Mutating a minibinder against an unannotated protein from a freshwater metagenome

The binder covered a surface made of an exposed strand, neighboring helices and loops, and the N-terminal segment of its target, an unannotated protein from a freshwater metagenome. The 92-residue starting design laid its third helix against the target's helices and paired its C-terminal strand with the exposed one.

Target sequence: MAAALGGTVVRAPEPEVGWHDDVVSTLGDVIAPGPWMQWHYDVFTVPPGAEALAQSARAPQAFRLGHSFATQFHPEANDSIIARWSSGKGGDELRAQGIAVADLRIETARNVLTSRPNASRLVDWYVEHVVGS

Starting binder: RGHVPFFRRPEGSDDRVEAVIFYRDKNGNIRSETVELPRDFTFDDFLDSDAFKKARAKGDVPPADLRAFILDLFDQAADLPPDSSQMLFLFN

All structures and outcomes here were computed, so they are plausible predictions that no measurement has checked. Each mutant was built on and compared with the reference, the best design up to that point. Mutations were always in the binder.

The first mutant combined D14->Y, F74->L and F91->M. D14 had no steady contact, helical F74 rested on target P75, E76, A119 and V123, and strand residue F91 met target H67 and V131. Predicted affinity decreased. No reliable pose emerged, and the blame could not be divided.

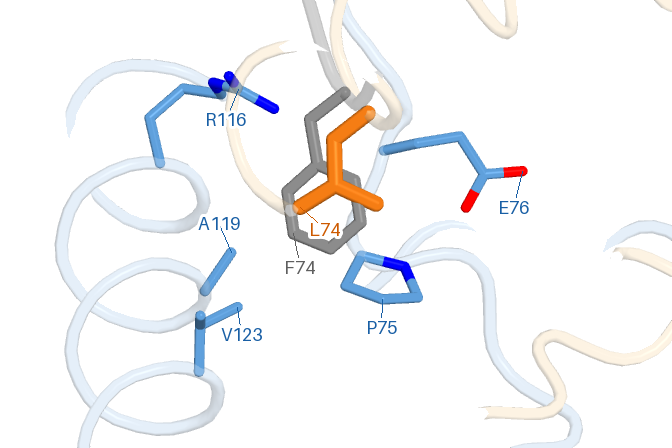
F74->L near target P75, A119 and V123, with the old side chain gray, the new one orange and target residues blue. Only one of the repeated predictions is pictured each time, with dashes for its possible hydrogen bonds; a bond that most other predictions lack is treated as absent in the text.

Next came F43->M, L66->D and M87->E. F43 touched target A4 and L5, L66 covered target V127 and V131, and M87 paired with target T71 while touching P75 and E76. The mutant came out behind in the prediction, with its placement uncertain. Two new charges at largely nonpolar contacts may have been costly.

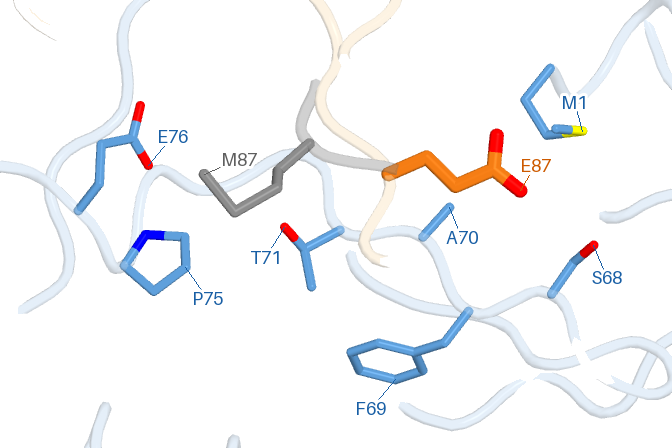
M87->E near target T71, P75 and E76.

L66->D was then tried alone, at the helix's contact with target V127 and V131. It was predicted to be harmful. No dependable pose resulted, but aspartate would presumably lose water against those valines without gaining a polar partner.

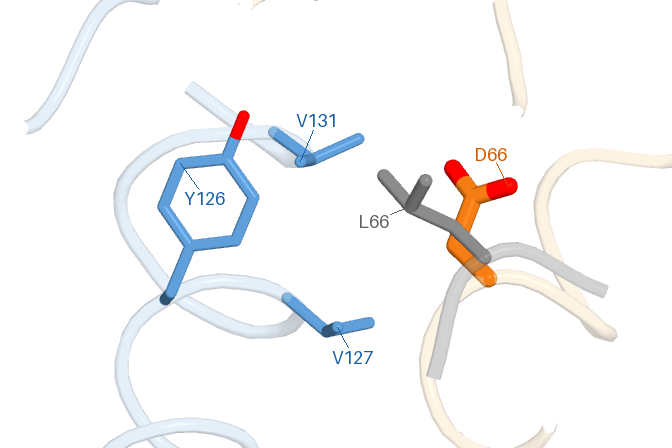
L66->D near target Y126, V127 and V131.

Another mutant carried R67->K, I70->L, F74->L and L90->K. R67 formed a salt bridge with target D124, I70 touched target V123 and Y126, F74 lay between target P75 and V123, and L90 only grazed the surface. Predicted affinity fell and the pose was unresolved. Even the conservative helix changes may have spoiled the fit.

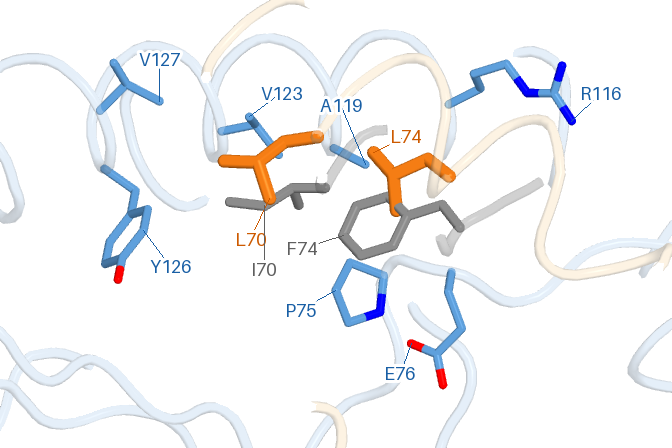
F74->L and I70->L near target P75, V123 and Y126.

L71->Y, F74->A, D75->L and L88->F went in together. Besides F74's contacts, they affected L71's with target S120 and V123, D75's salt bridge with target R116, and L88's packing against target A70. The set was predicted to destabilize the complex greatly, leaving no credible pose. Losing both a large ring and a charge pair was a plausible cause.

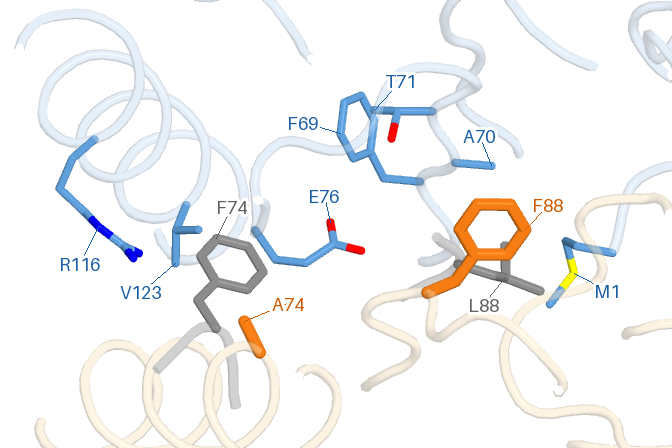
F74->A and L88->F near target A70, E76 and V123.

F89->E changed a strand residue that paired with the backbone of target F69 and lay against target F69 and Y126. Predicted affinity decreased, with no trustworthy pose. Glutamate can make the same backbone bonds, so the likely problem was a charge among aromatic neighbors.

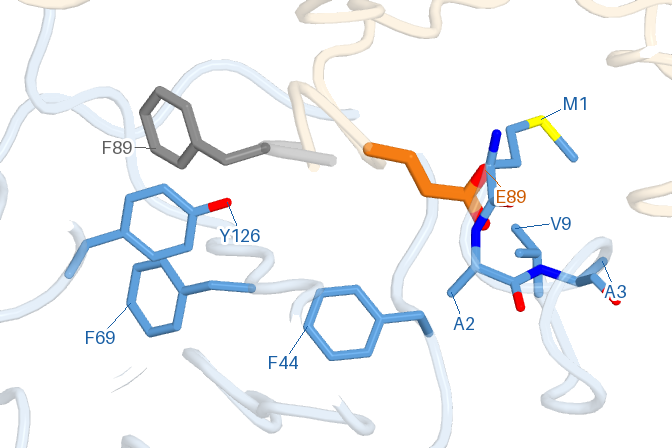
F89->E laid onto the earlier pose, near target F69 and Y126.

L71->H altered the helix where it touched target S120 and V123. It was predicted to be harmless but no improvement, and was not kept. Histidine retained only the S120 contact, while binder R39 and F91 gained contacts with target V9 and S68, respectively, perhaps compensating.

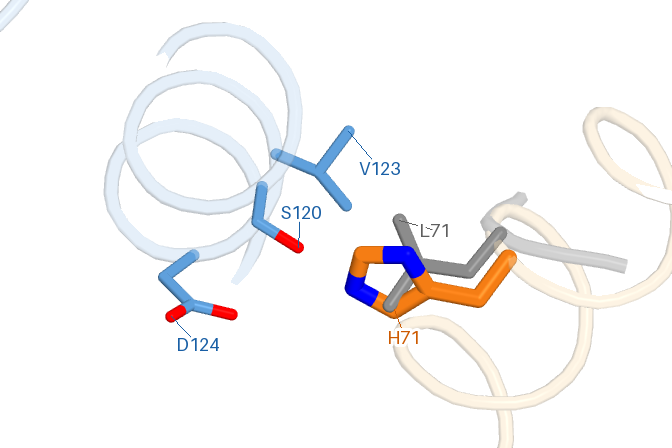
L71->H near target S120, V123 and D124.

F74->L by itself replaced the ring lying on target P75, E76, A119 and V123. It came out behind in the prediction and could not be placed reliably. Leucine is also hydrophobic, so the ring's size and flatness probably mattered.

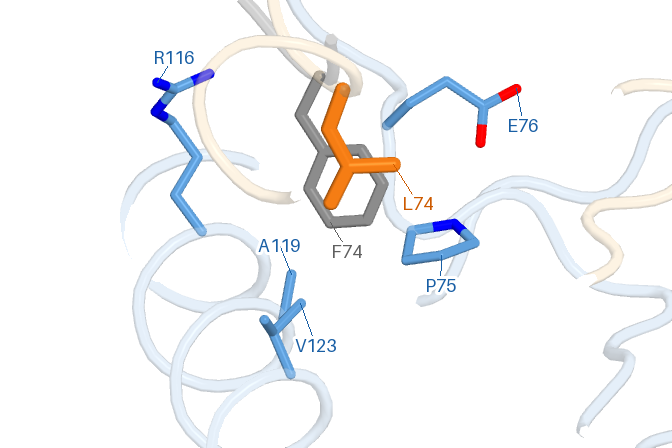
F74->L near target P75, E76, A119 and V123.

R8->K, T42->Y and R67->K followed. R8 touched target M1, T42 brushed target A4, and R67 bonded to target S120 and D124. The combination was predicted to be harmful, and its pose was unclear. Lysine keeps arginine's charge but lacks its broad hydrogen-bonding group, which may have mattered, as may the new tyrosine.

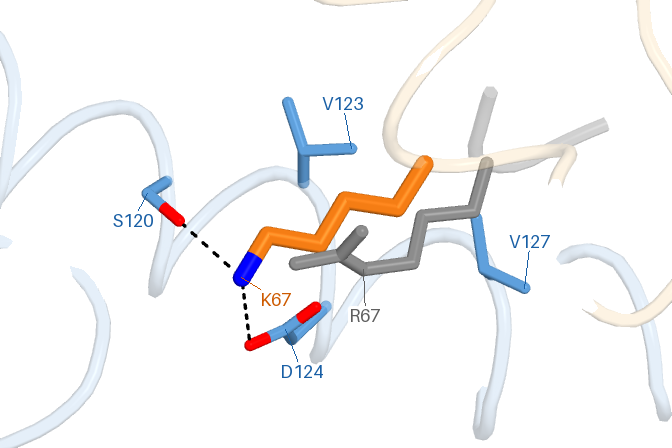
R67->K near target S120 and D124.

F41->Y added a hydroxyl to a loop residue resting on target A4. Predicted affinity increased, and this became the reference. Tyrosine still touched A4, while binder L88 and F91 lost their respective contacts with target A70 and H67. The contacts did not explain the gain.

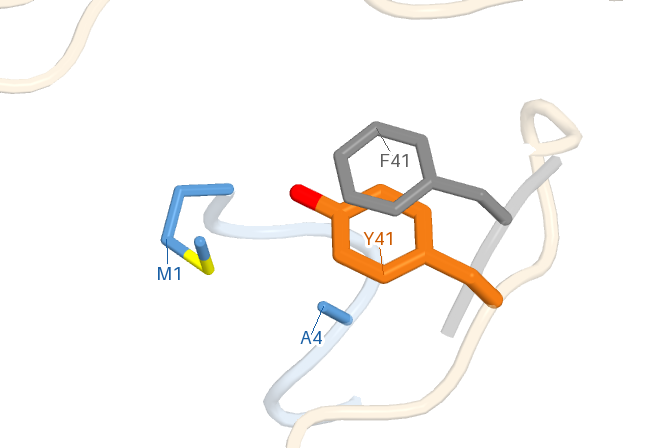
F41->Y near target M1 and A4.

Q86->H changed a strand residue that now leaned on target H40. Predicted affinity stayed about level, so the reference stood. Histidine only skimmed target Q72 and H74, suggesting that the H40 contact had contributed little.

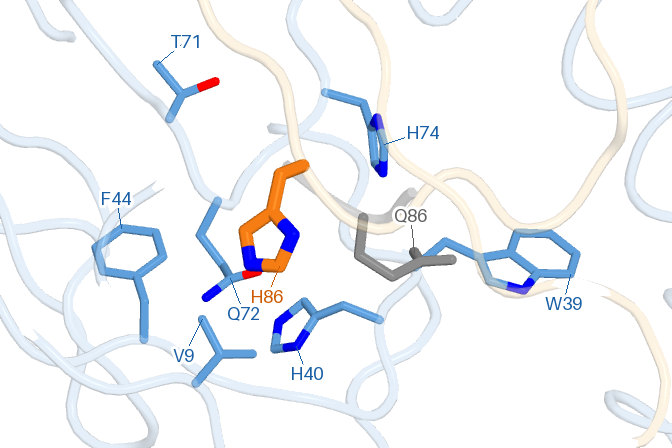
Q86->H near target H40, Q72 and H74.

The next mutant joined E11->F, D75->S, L90->V and F91->L. E11 sat near the like-charged target E93, D75 bridged to target R116, and L90 and F91 made backbone bonds to target F69 and Y126. It came out far behind in the prediction, without a reliable pose. The lost charge pair or a disturbed strand could have been responsible.

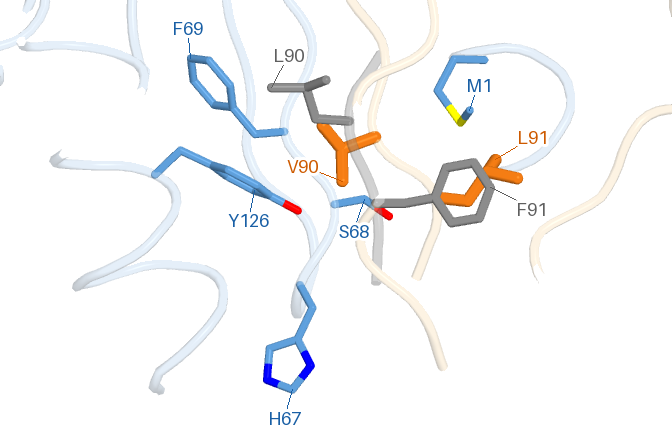
L90->V and F91->L near target F69 and Y126.

F43->I, D79->L, D83->P and S84->N were tried together. F43 touched target M1 and L5, and the others had no steady partners. The set was predicted to stabilize the complex and was carried forward. I43 touched target L5 and bonded to the backbone of target A4, while L79 stayed free. P83 lay against target W39 and W85, and N84 hydrogen-bonded to the target backbone at W39 and Y41. The newly engaged loop probably helped, although no mutation was isolated.

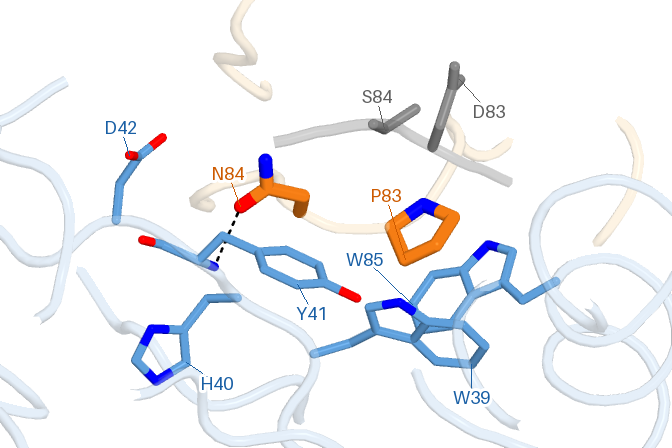
S84->N and D83->P near target W39, Y41 and W85, with the old binder laid onto the new pose.

R9->G removed a loop side chain that formed a salt bridge with target D42, close to target R11. Predicted affinity dropped sharply and the pose became uncertain. The bridge probably outweighed any repulsion from R11, and glycine may also have loosened the loop.

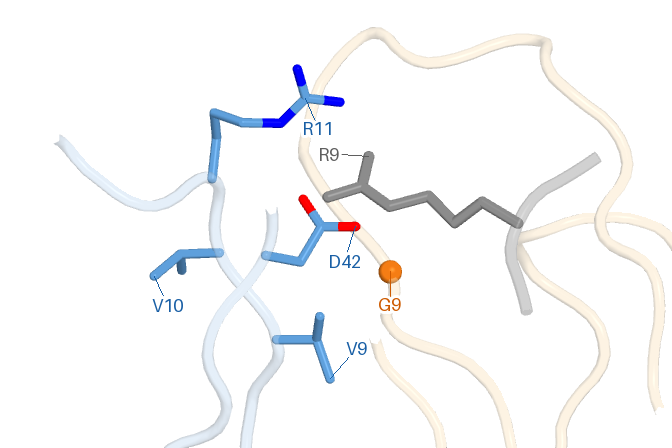
R9->G laid onto the earlier pose, near target R11 and D42.

M87->I changed the strand residue paired with target T71 and touching target P75 and E76. It was predicted to be helpful and joined the reference. Isoleucine kept the T71 and P75 contacts, and binder S85 gained a backbone bond to target Q72. Beta-branched residues favor strands, which may explain the gain.

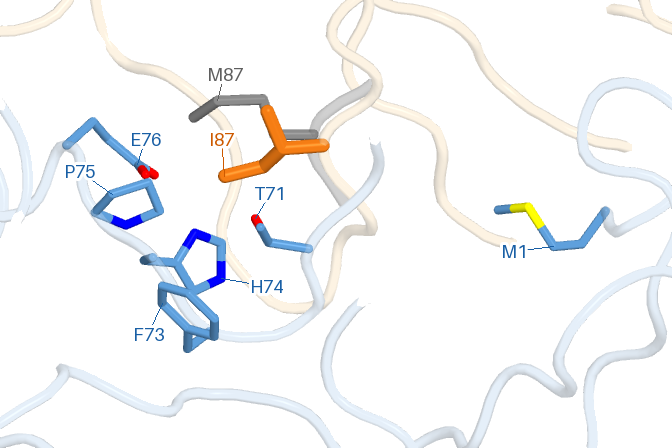
M87->I near target T71, P75 and E76.

F7->D replaced a ring in the binder's second strand that touched target M1. The mutant fell far behind in the prediction, with no dependable pose. Aspartate may have disrupted that nonpolar contact or the binder's own fold.

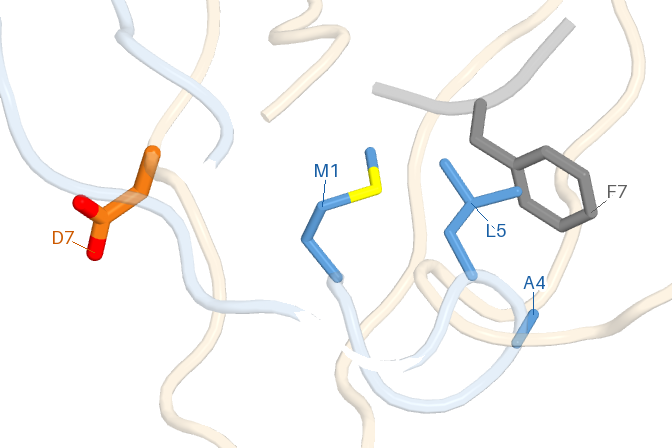
F7->D laid onto the earlier pose, near target M1, A4 and L5.

T42->E, R67->Y, Q86->Y and F89->N came next. T42 grazed target A4, R67 bridged to target D124, Q86 now touched target F44, and F89 sat against target F69 and Y126. The set was predicted to be very harmful, and its placement was unresolved. Removing both the salt bridge and the aromatic packing was a likely reason.

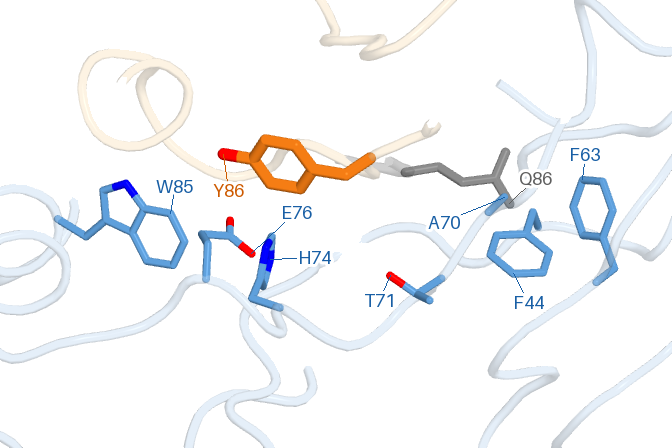
Q86->Y near target F44, T71 and H74.

P81->V, Q86->H and F91->H were combined. P81 contacted target E76, I81 and W85, Q86 touched target F44, and F91 met target H67 and V131. The mutant came out ahead in the prediction and became the reference. V81 touched target I81 and bonded through its backbone to target R84 and W85. H86 lay against target V43 and F44 and hydrogen-bonded to target Q72, while H91 kept only V131. Since Q86->H had earlier been neutral, the gain may have come from its companions or its remodelled surroundings.

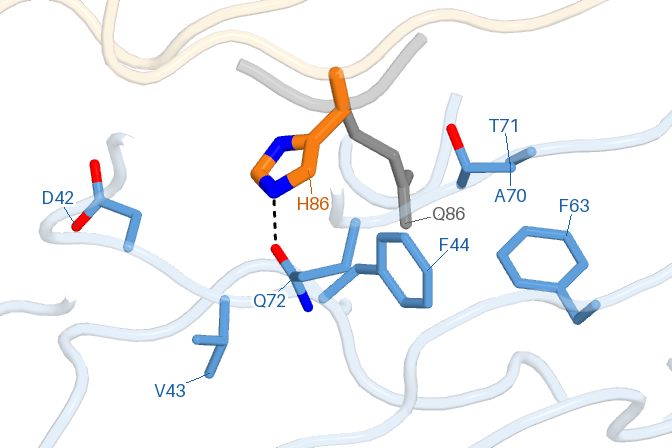
Q86->H near target V43, F44 and Q72.

F74->M, N84->E, I87->L and F89->L were then introduced. F74 lay between target P75 and V123, N84 bonded to target W39, Y41 and D42, I87 touched target P75, and F89 met target F69 and Y126. Predicted affinity decreased steeply. M74 lost target A119 and N78, E84 had no steady contact, and L87 scarcely reached the target. L89 kept its backbone pairing but no longer packed against target F69. These losses probably added up, and target D42 may have repelled the glutamate.

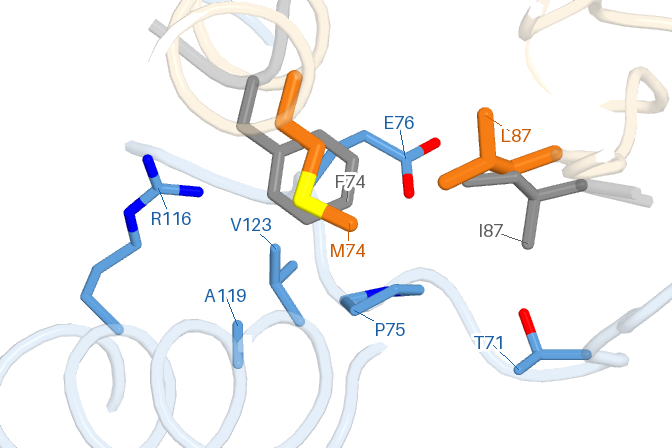
F74->M and I87->L near target T71, P75 and V123.

The best design therefore carried F41->Y, F43->I, D79->L, P81->V, D83->P, S84->N, Q86->H, M87->I and F91->H. It came out far ahead of the start in the prediction, with a confidently modelled interface.

Final binder: RGHVPFFRRPEGSDDRVEAVIFYRDKNGNIRSETVELPRDYTIDDFLDSDAFKKARAKGDVPPADLRAFILDLFDQAALLVPPNSHILFLHN

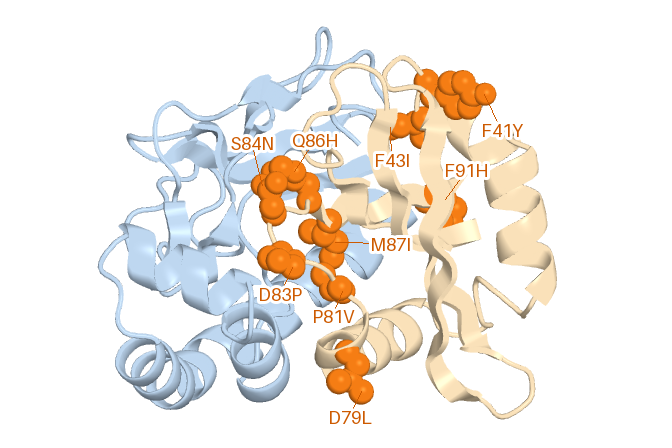
The final complex, with the target pale blue, the binder pale orange and side chains that differ from the start as orange spheres.

Against this target, the predictions favored a helix with hydrophobic L66, I70 and F74 over target V127, V123 and P75, flanked by salt bridges from binder R67 to target D124 and binder D75 to target R116. Single mutations supported the leucine at 66 and the ring at 74, whereas those bridges were changed only in combinations. Along the paired strand, the predictions favored isoleucine at binder position 87 and phenylalanine at 89, beside target F69 and Y126.

In the binder's loops, they favored arginine at 9 near target D42, tyrosine at 41 and, as part of a group, proline at 83 against the target's tryptophans with a neutral hydrogen-bonding asparagine at 84. Histidine was tolerated at binder positions 71 and 86. The changes to avoid, by these predictions, were acidic side chains at binder positions 7, 66 and 89, a smaller residue at 74, and removal of the arginine at 9.